Substitutions in a minibinder against proteasome assembly chaperone 3

A phenylalanine sits on a loop of proteasome assembly chaperone 3, beside strands rich in methionine, leucine and isoleucine. This oily surface and its charged rim were the target of a helical minibinder of 93 residues. All structures and effects on binding were computed, and none has been checked by experiment.

Target sequence: MEFPRIDKNSISLLDSSLKVDVVKMEFSNLIFVIISSNGKLGDMVLYEEQTTDAPGFSLSKKSSTYESRTILGCDRDGSHLLAKKIATDLKTNKKVLVSSTLAKPISYSDATEICKALTAPDAI

Starting binder: SEEVEERLKELIREVLDEFDEEGQFEDLGVDEEQIERFKEDFVEILLNNLSPEEILTMLMGMFEIFGIEEDEMEKIFKKHFPDNYKKVYDKYN

Predicted complex (target, then binder):
Amino acid sequence: MEFPRIDKNSISLLDSSLKVDVVKMEFSNLIFVIISSNGKLGDMVLYEEQTTDAPGFSLSKKSSTYESRTILGCDRDGSHLLAKKIATDLKTNKKVLVSSTLAKPISYSDATEICKALTAPDAI
Amino acid sequence: SEEVEERLKELIREVLDEFDEEGQFEDLGVDEEQIERFKEDFVEILLNNLSPEEILTMLMGMFEIFGIEEDEMEKIFKKHFPDNYKKVYDKYN
Repeated sequence: MEFPRIDKNSISLLDSSLKVDVVKMEFSNLIFVIISSNGKLGDMVLYEEQTTDAPGFSLSKKSSTYESRTILGCDRDGSHLLAKKIATDLKTNKKVLVSSTLAKPISYSDATEICKALTAPDAI
Repeated sequence: SEEVEERLKELIREVLDEFDEEGQFEDLGVDEEQIERFKEDFVEILLNNLSPEEILTMLMGMFEIFGIEEDEMEKIFKKHFPDNYKKVYDKYN
């Protein structure tokens, strides 16, 4: 029986001047990501694939899009953008649940540093 | 089974209630109704996407990350899964 991996890294976000813990727990159908600057859970967003009909009513092909919804906290664009960036950089079709204490939108550079920590095989 | 699912709902809910009591949600600008809706949503997300063993593992990981004492974690898990928690607990720890 294979245990899910829990990967924890502490990184510094230069543009935000924040130190954050970045945690990933990967499961068979879901990845749980925690980004915490204060040791607490933050806003939580679920990012998942949705299957919708393409415009123009093509019956031979359906389009799918990824959608995100806030399940805890305020519905902030920054939280949704971060969840989308993470799911994209992880190159996964699993649902991605992201808890983030980062209340303000972060720079692309800071988001890239978070994603580097999430995709690294092992911090040590 | 329905019995295992109900026990998992109770376990997930109790873990979230413990986080609530520890002040995990204080700074989010949400009221009690929003927190209760979140607890319900989180339960459904876990039940629909994770196996029972994966749920136990996630909850144990959350306790470890957020510094909940091992004795308190064991009490909560043992209350709901007296026969099964030890298998997951021993592998995680």

Each variant made three substitutions in the best design so far, and only a predicted gain was carried forward.

The first variant changed E to K at position 53, E to Y at 54 and Y to K at 92. In helix 3, E53 had touched target M1, while E54 lay against target F27 and hydrogen-bonded to S28. Y92, in helix 5, had met target F3 and I6. The set was predicted to be deleterious. Y54 kept F27 but lost S28, and neither lysine found a steady partner, suggesting a loosened edge of the interface.

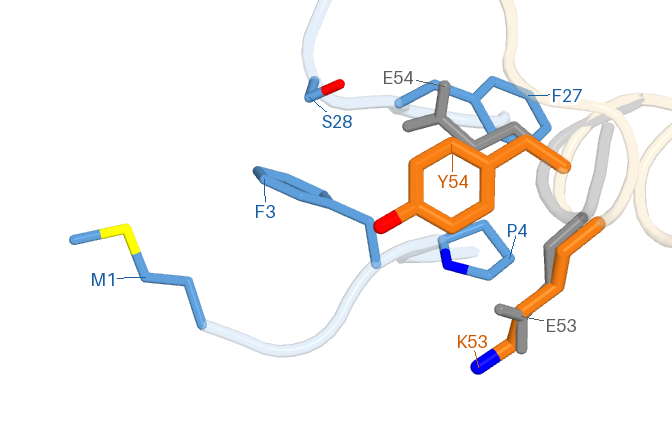
E to Y at 54 and E to K at 53 near target M1, F27 and S28, with old side chains gray, new ones orange and target residues blue. The close-ups each come from a single predicted structure, whose polar contacts are dashed; only those that persist from model to model count as bonds in the text.

Next came E to R at position 54, I to E at 65 and V to R at 88, replacing residues that touched target F27 and S28, V23, and F3, respectively. The predicted loss was large. R54 gave up S28 and R88 left the target. E65 formed a salt bridge with target K8, but repulsion from nearby target D21 may have offset it.

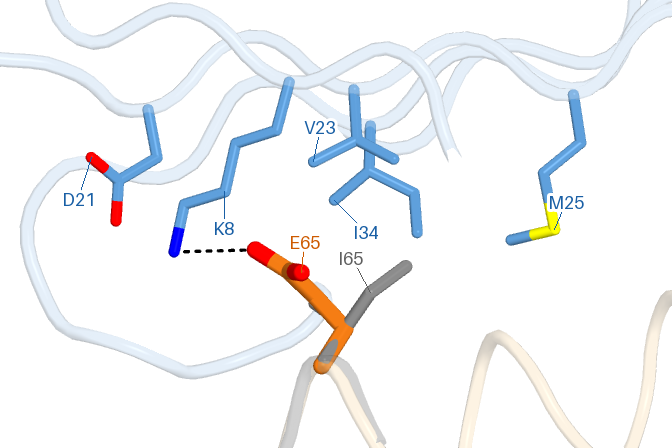
I to E at 65, with target K8, D21 and V23.

Another variant combined Q to H at position 24, E to D at 54 and I to R at 65. Loop residue Q24 had rested on target K40 and hydrogen-bonded to the L41 backbone. The combination was predicted to be neutral. H24 preserved those contacts, and R65 paired with target D21 while retaining V23. D54 kept target F27 without bonding to S28, so those bonds appeared dispensable, at least with an acidic residue here.

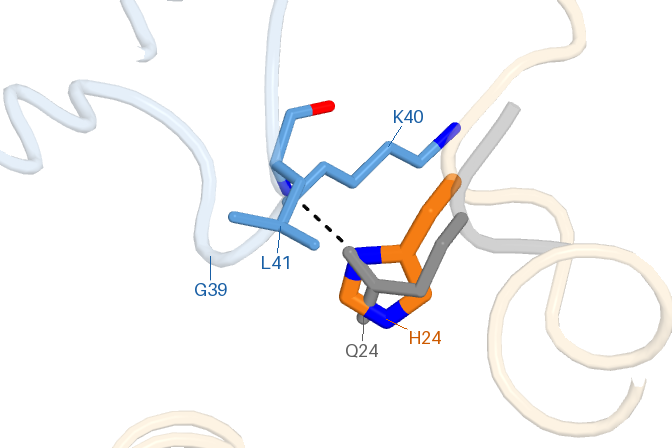
Q to H at 24, beside target G39, K40 and L41.

E to L at position 53, M to V at 58 and K to Y at 91 altered the residues facing target M1, F27 and F32, and F3, respectively. Predicted binding was essentially unchanged. L53 extended onto target F3 and P4, and V58 and Y91 kept the old partners. Contacts lost elsewhere may have balanced the added packing.

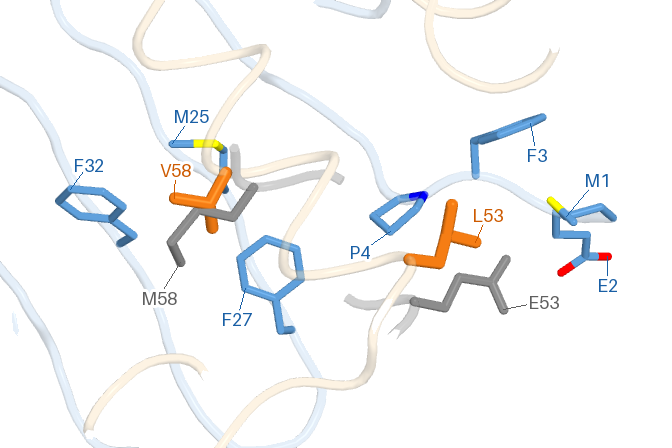
M to V at 58 and E to L at 53, with target M1, F3, P4, F27 and F32.

The next substitutions were F to R at position 19, L to V at 28 and E to I at 54. F19, in helix 1, had touched target L41, and loop residue L28 had covered target G42 and L72. A large predicted loss followed. The binder could not be placed reliably on the target, leaving no contacts to explain the result.

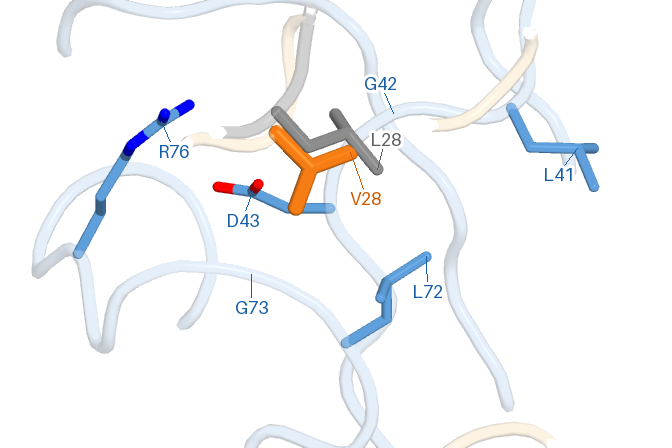
L to V at 28, near target G42, L72 and G73.

D to E at position 20, G to T at 61 and K to R at 75 were then tried. Only G61, in helix 3, had approached the target, grazing I6 and M25. This variant was predicted to be beneficial and became the best design so far. T61 settled against I6 and M25, while E20 and R75 made no lasting contact. Elsewhere, binder D41 gained a salt bridge to target R69. Threonine probably filled space that glycine had left empty, although its effect was not isolated.

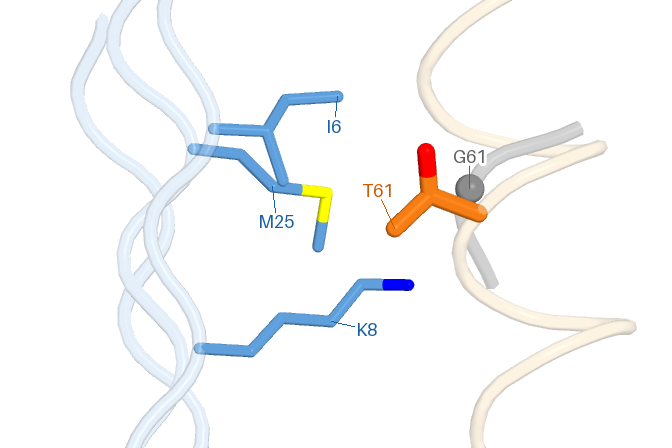
G to T at 61, with target I6, K8 and M25.

On that background came I to A at position 65, K to E at 87 and K to R at 91. I65 had touched target V23, whereas neither lysine had a steady partner in this design. The prediction was neutral. A65 only brushed V23 and the other two stayed unengaged, suggesting that position 65 did not need bulk.

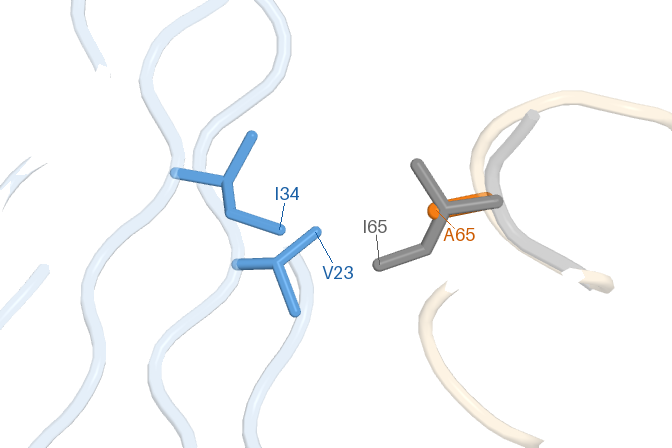
I to A at 65, near target V23 and I34.

F to Q at position 19, V to A at 30 and N to E at 49 replaced residues contacting target L41, G73 and K95, in that order. The result was a predicted loss. E49 kept K95 and added a backbone hydrogen bond to target N29, but Q19 and A30 disengaged and binder F66 lost much of its packing. Thinner coverage of the target's loops was a plausible cause.

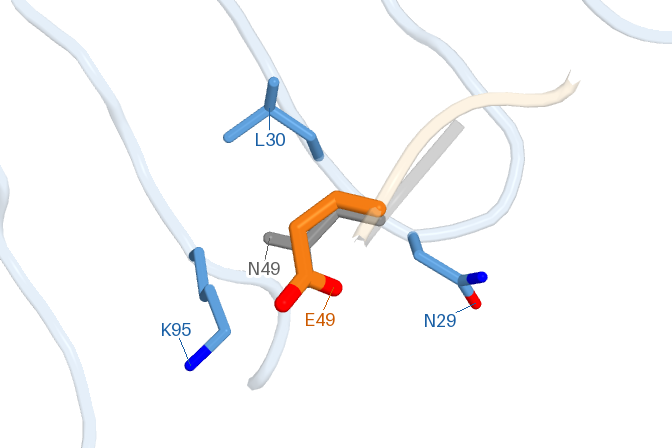
N to E at 49, with target N29, L30 and K95.

The following variant changed F to E at position 42, I to R at 45 and Y to E at 92. From helix 2, F42 had lain on target M44 and L97, and I45 on target L46 and I71. Y92 had touched target P4. These changes were predicted to be deleterious. E42 touched I71 and paired with target R69, but R45 sat near that same positive charge and E92 lost contact. Charged groups seemed poor replacements for hydrocarbon over these strands.

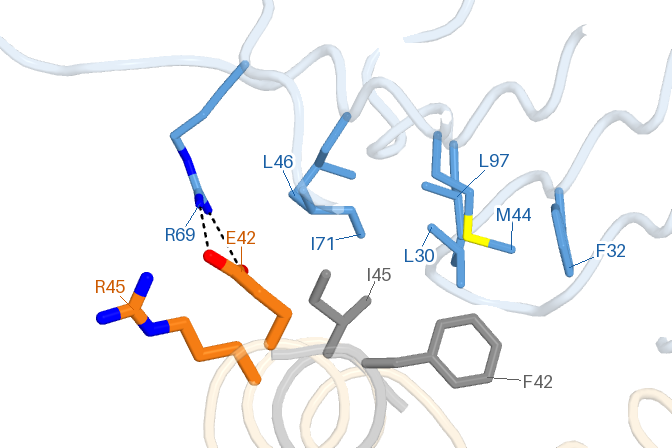
F to E at 42 and I to R at 45, with target M44, L46, R69, I71 and L97.

F to P at position 38 was combined with I to E at 65 and Y to M at 92. F38, in helix 2, had nestled among target M44, I71 and L72. Predicted binding fell. The binder shifted, P38 and M92 had no steady partners, and E65 traded target V23 for a salt bridge with K8. Proline removed an aromatic surface and may also have disturbed the helix.

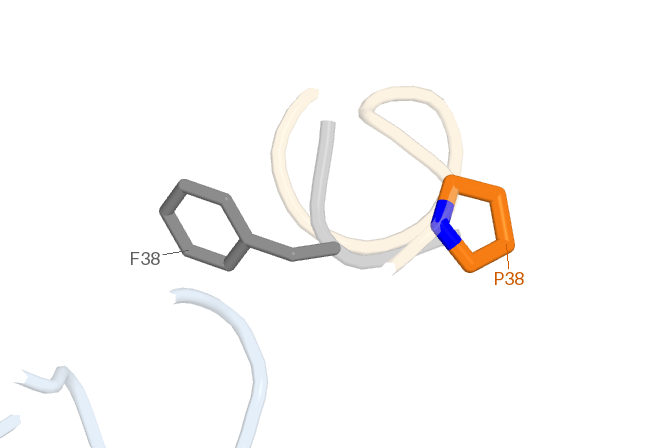
F to P at 38, with the old binder overlaid on the new pose and no target residue near enough to draw.

Next were F to I at position 42, E to Y at 54 and T to D at 61, at sites facing target M44 and L97, F27 and S28, and I6 and M25. The variant was predicted to be strongly deleterious. Y54 reached target F3 and P4, but I42 and D61 only skimmed the surface, and binder I45 lost its packing. New contacts at the edge apparently could not repay losses over the strands.

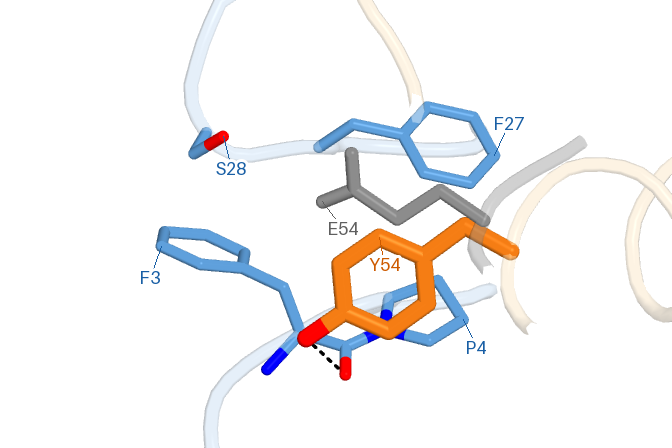
E to Y at 54, among target F3, P4, F27 and S28.

F to N at position 25, F to Y at 38 and E to P at 54 followed. Loop residue F25 had shared target L72 with binder F38. The predicted loss was again large. The binder moved, N25 lost L72, Y38 lost target M44, and P54 retained only target F27. Added polarity around L72 and a proline in helix 3 could each have contributed.

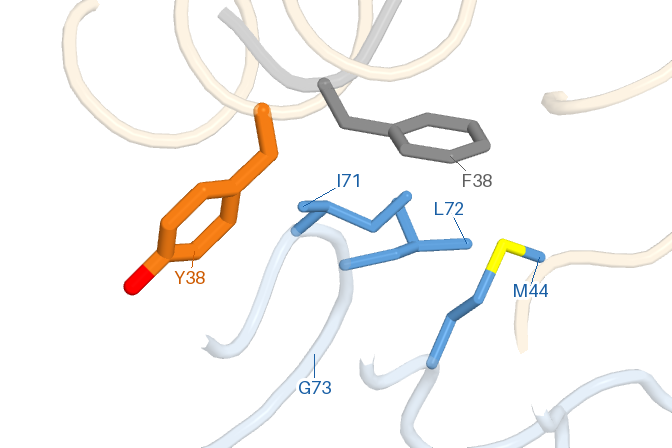
F to Y at 38, with target M44, I71 and L72.

Another variant carried E to I at position 53, T to A at 57 and F to L at 66. E53 by now had no steady partner, T57 touched target P4, and F66 spanned target I34, G39, K40 and L41. A predicted gain made this the best design so far. I53 remained free, A57 grazed P4, and L66 kept K40 and L41 while binder I65 picked up I34. Leucine may have eased the fit of helix 3, but the contacts did not clearly explain the gain.

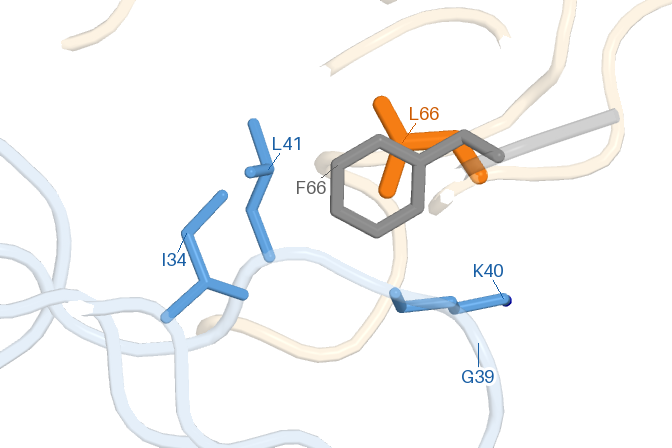
F to L at 66, beside target I34, G39, K40 and L41.

That design received Q to S at position 24, N to Y at 49 and E to W at 54. The old residues had met target K40 and L41, L30 and K95, and F27 and S28. The set was predicted to be strongly deleterious. S24 held L41 through backbone alone, Y49 reached target N29, and W54 reached target F3. Binder D41, I45 and T61 all lost contacts, so the large rings may have unsettled the helices.

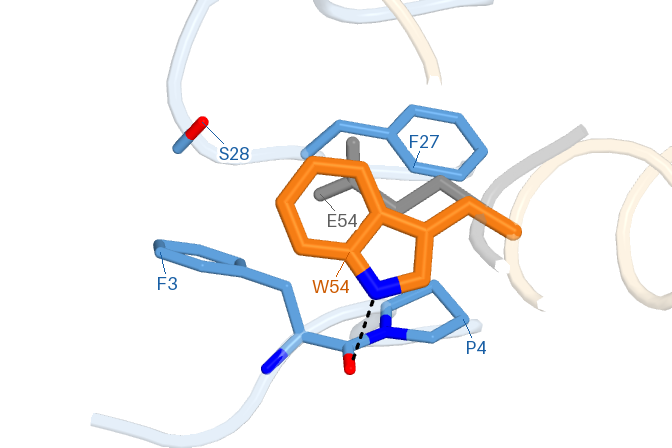
E to W at 54, with target F3, P4, F27 and S28.

V to L at position 30, F to W at 42 and L to Q at 66 replaced residues lying on target G73, M44 and L97, and K40 and L41. The outcome was a predicted loss. L30 added target L72, W42 exchanged L97 for target F32, and Q66 merely brushed target G39. Tryptophan may have been too bulky, or glutamine too polar for the surface around L41.

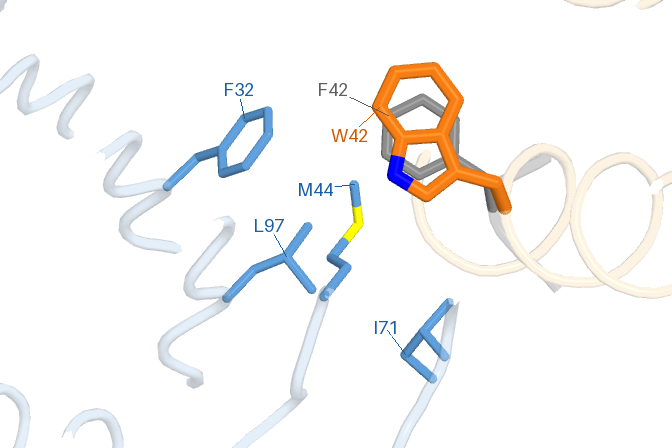
F to W at 42, near target F32, M44 and L97.

Then came F to P at position 25, L to F at 28 and M to Y at 58. F25 and L28 had both touched target L72, while M58 covered target M25, F27 and F32. Predicted binding dropped sharply. Y58 kept its partners, but P25 and F28 came away, and binder Q24 and D27 lost target K40. A displaced binder loop was the likeliest explanation.

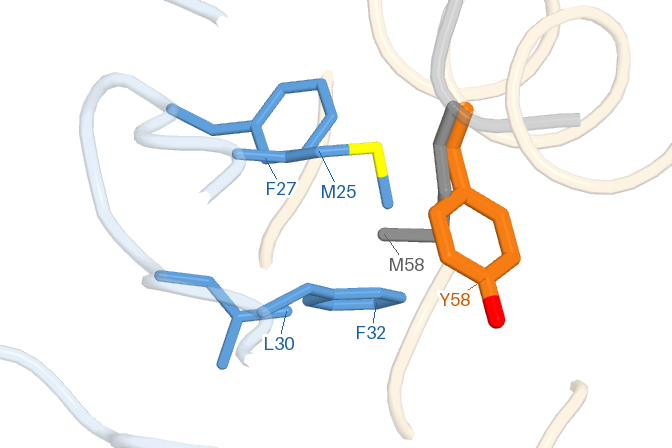
M to Y at 58, with target M25, F27 and F32.

E to R at position 5, M to A at 58 and M to L at 73 were also tried. Of the old residues, only M58 had steadily touched the target. The variant was predicted to be neutral. A58 retained just target F27, and R5 and L73 stayed off the interface, suggesting that a long side chain at 58 was optional.

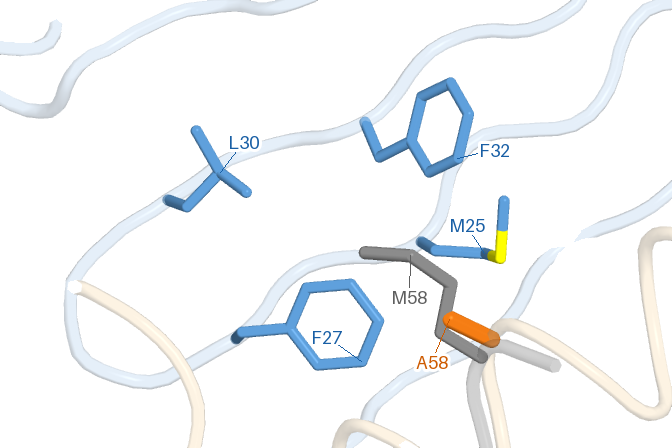
M to A at 58, near target M25, F27 and F32.

The best design overall, predicted to bind better than the start, carried D to E at position 20, E to I at 53, T to A at 57, G to T at 61, F to L at 66 and K to R at 75.

Final binder: SEEVEERLKELIREVLDEFEEEGQFEDLGVDEEQIERFKEDFVEILLNNLSPIEILAMLMTMFEILGIEEDEMERIFKKHFPDNYKKVYDKYN

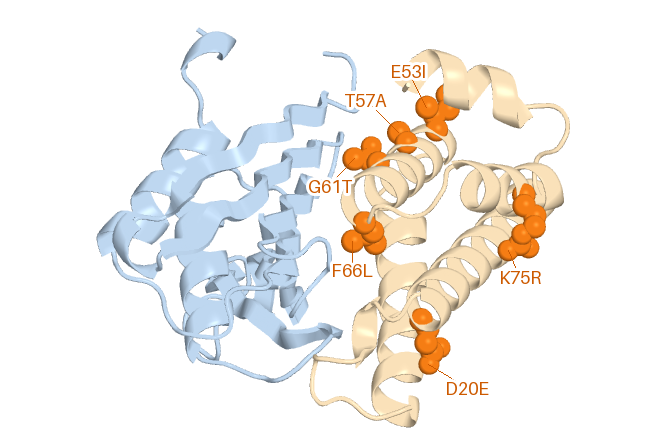
The final complex, with the target pale blue, the binder pale orange and side chains that differ from the start as orange spheres.

Because substitutions came in groups, preferences at single positions remained inferences. The predictions favored a fitted hydrophobic center, with binder F38, F42 and I45 over target M44, L46, I71 and L97, and binder F25, L28 and V30 around target L72 and G73. Along helix 3, they favored a small uncharged side chain such as threonine at 61, leucine at 66 and an acidic residue at 54, beside target F27 and S28. At the rim, binder D27, D41 and E64 paired with target K40, R69 and K8. Positions 58 and 65 tolerated smaller side chains. The predictions disfavored charges over the hydrophobic center, prolines at contact positions, glutamate at 65, a reshaped side chain at 42 and nonacidic replacements at 54.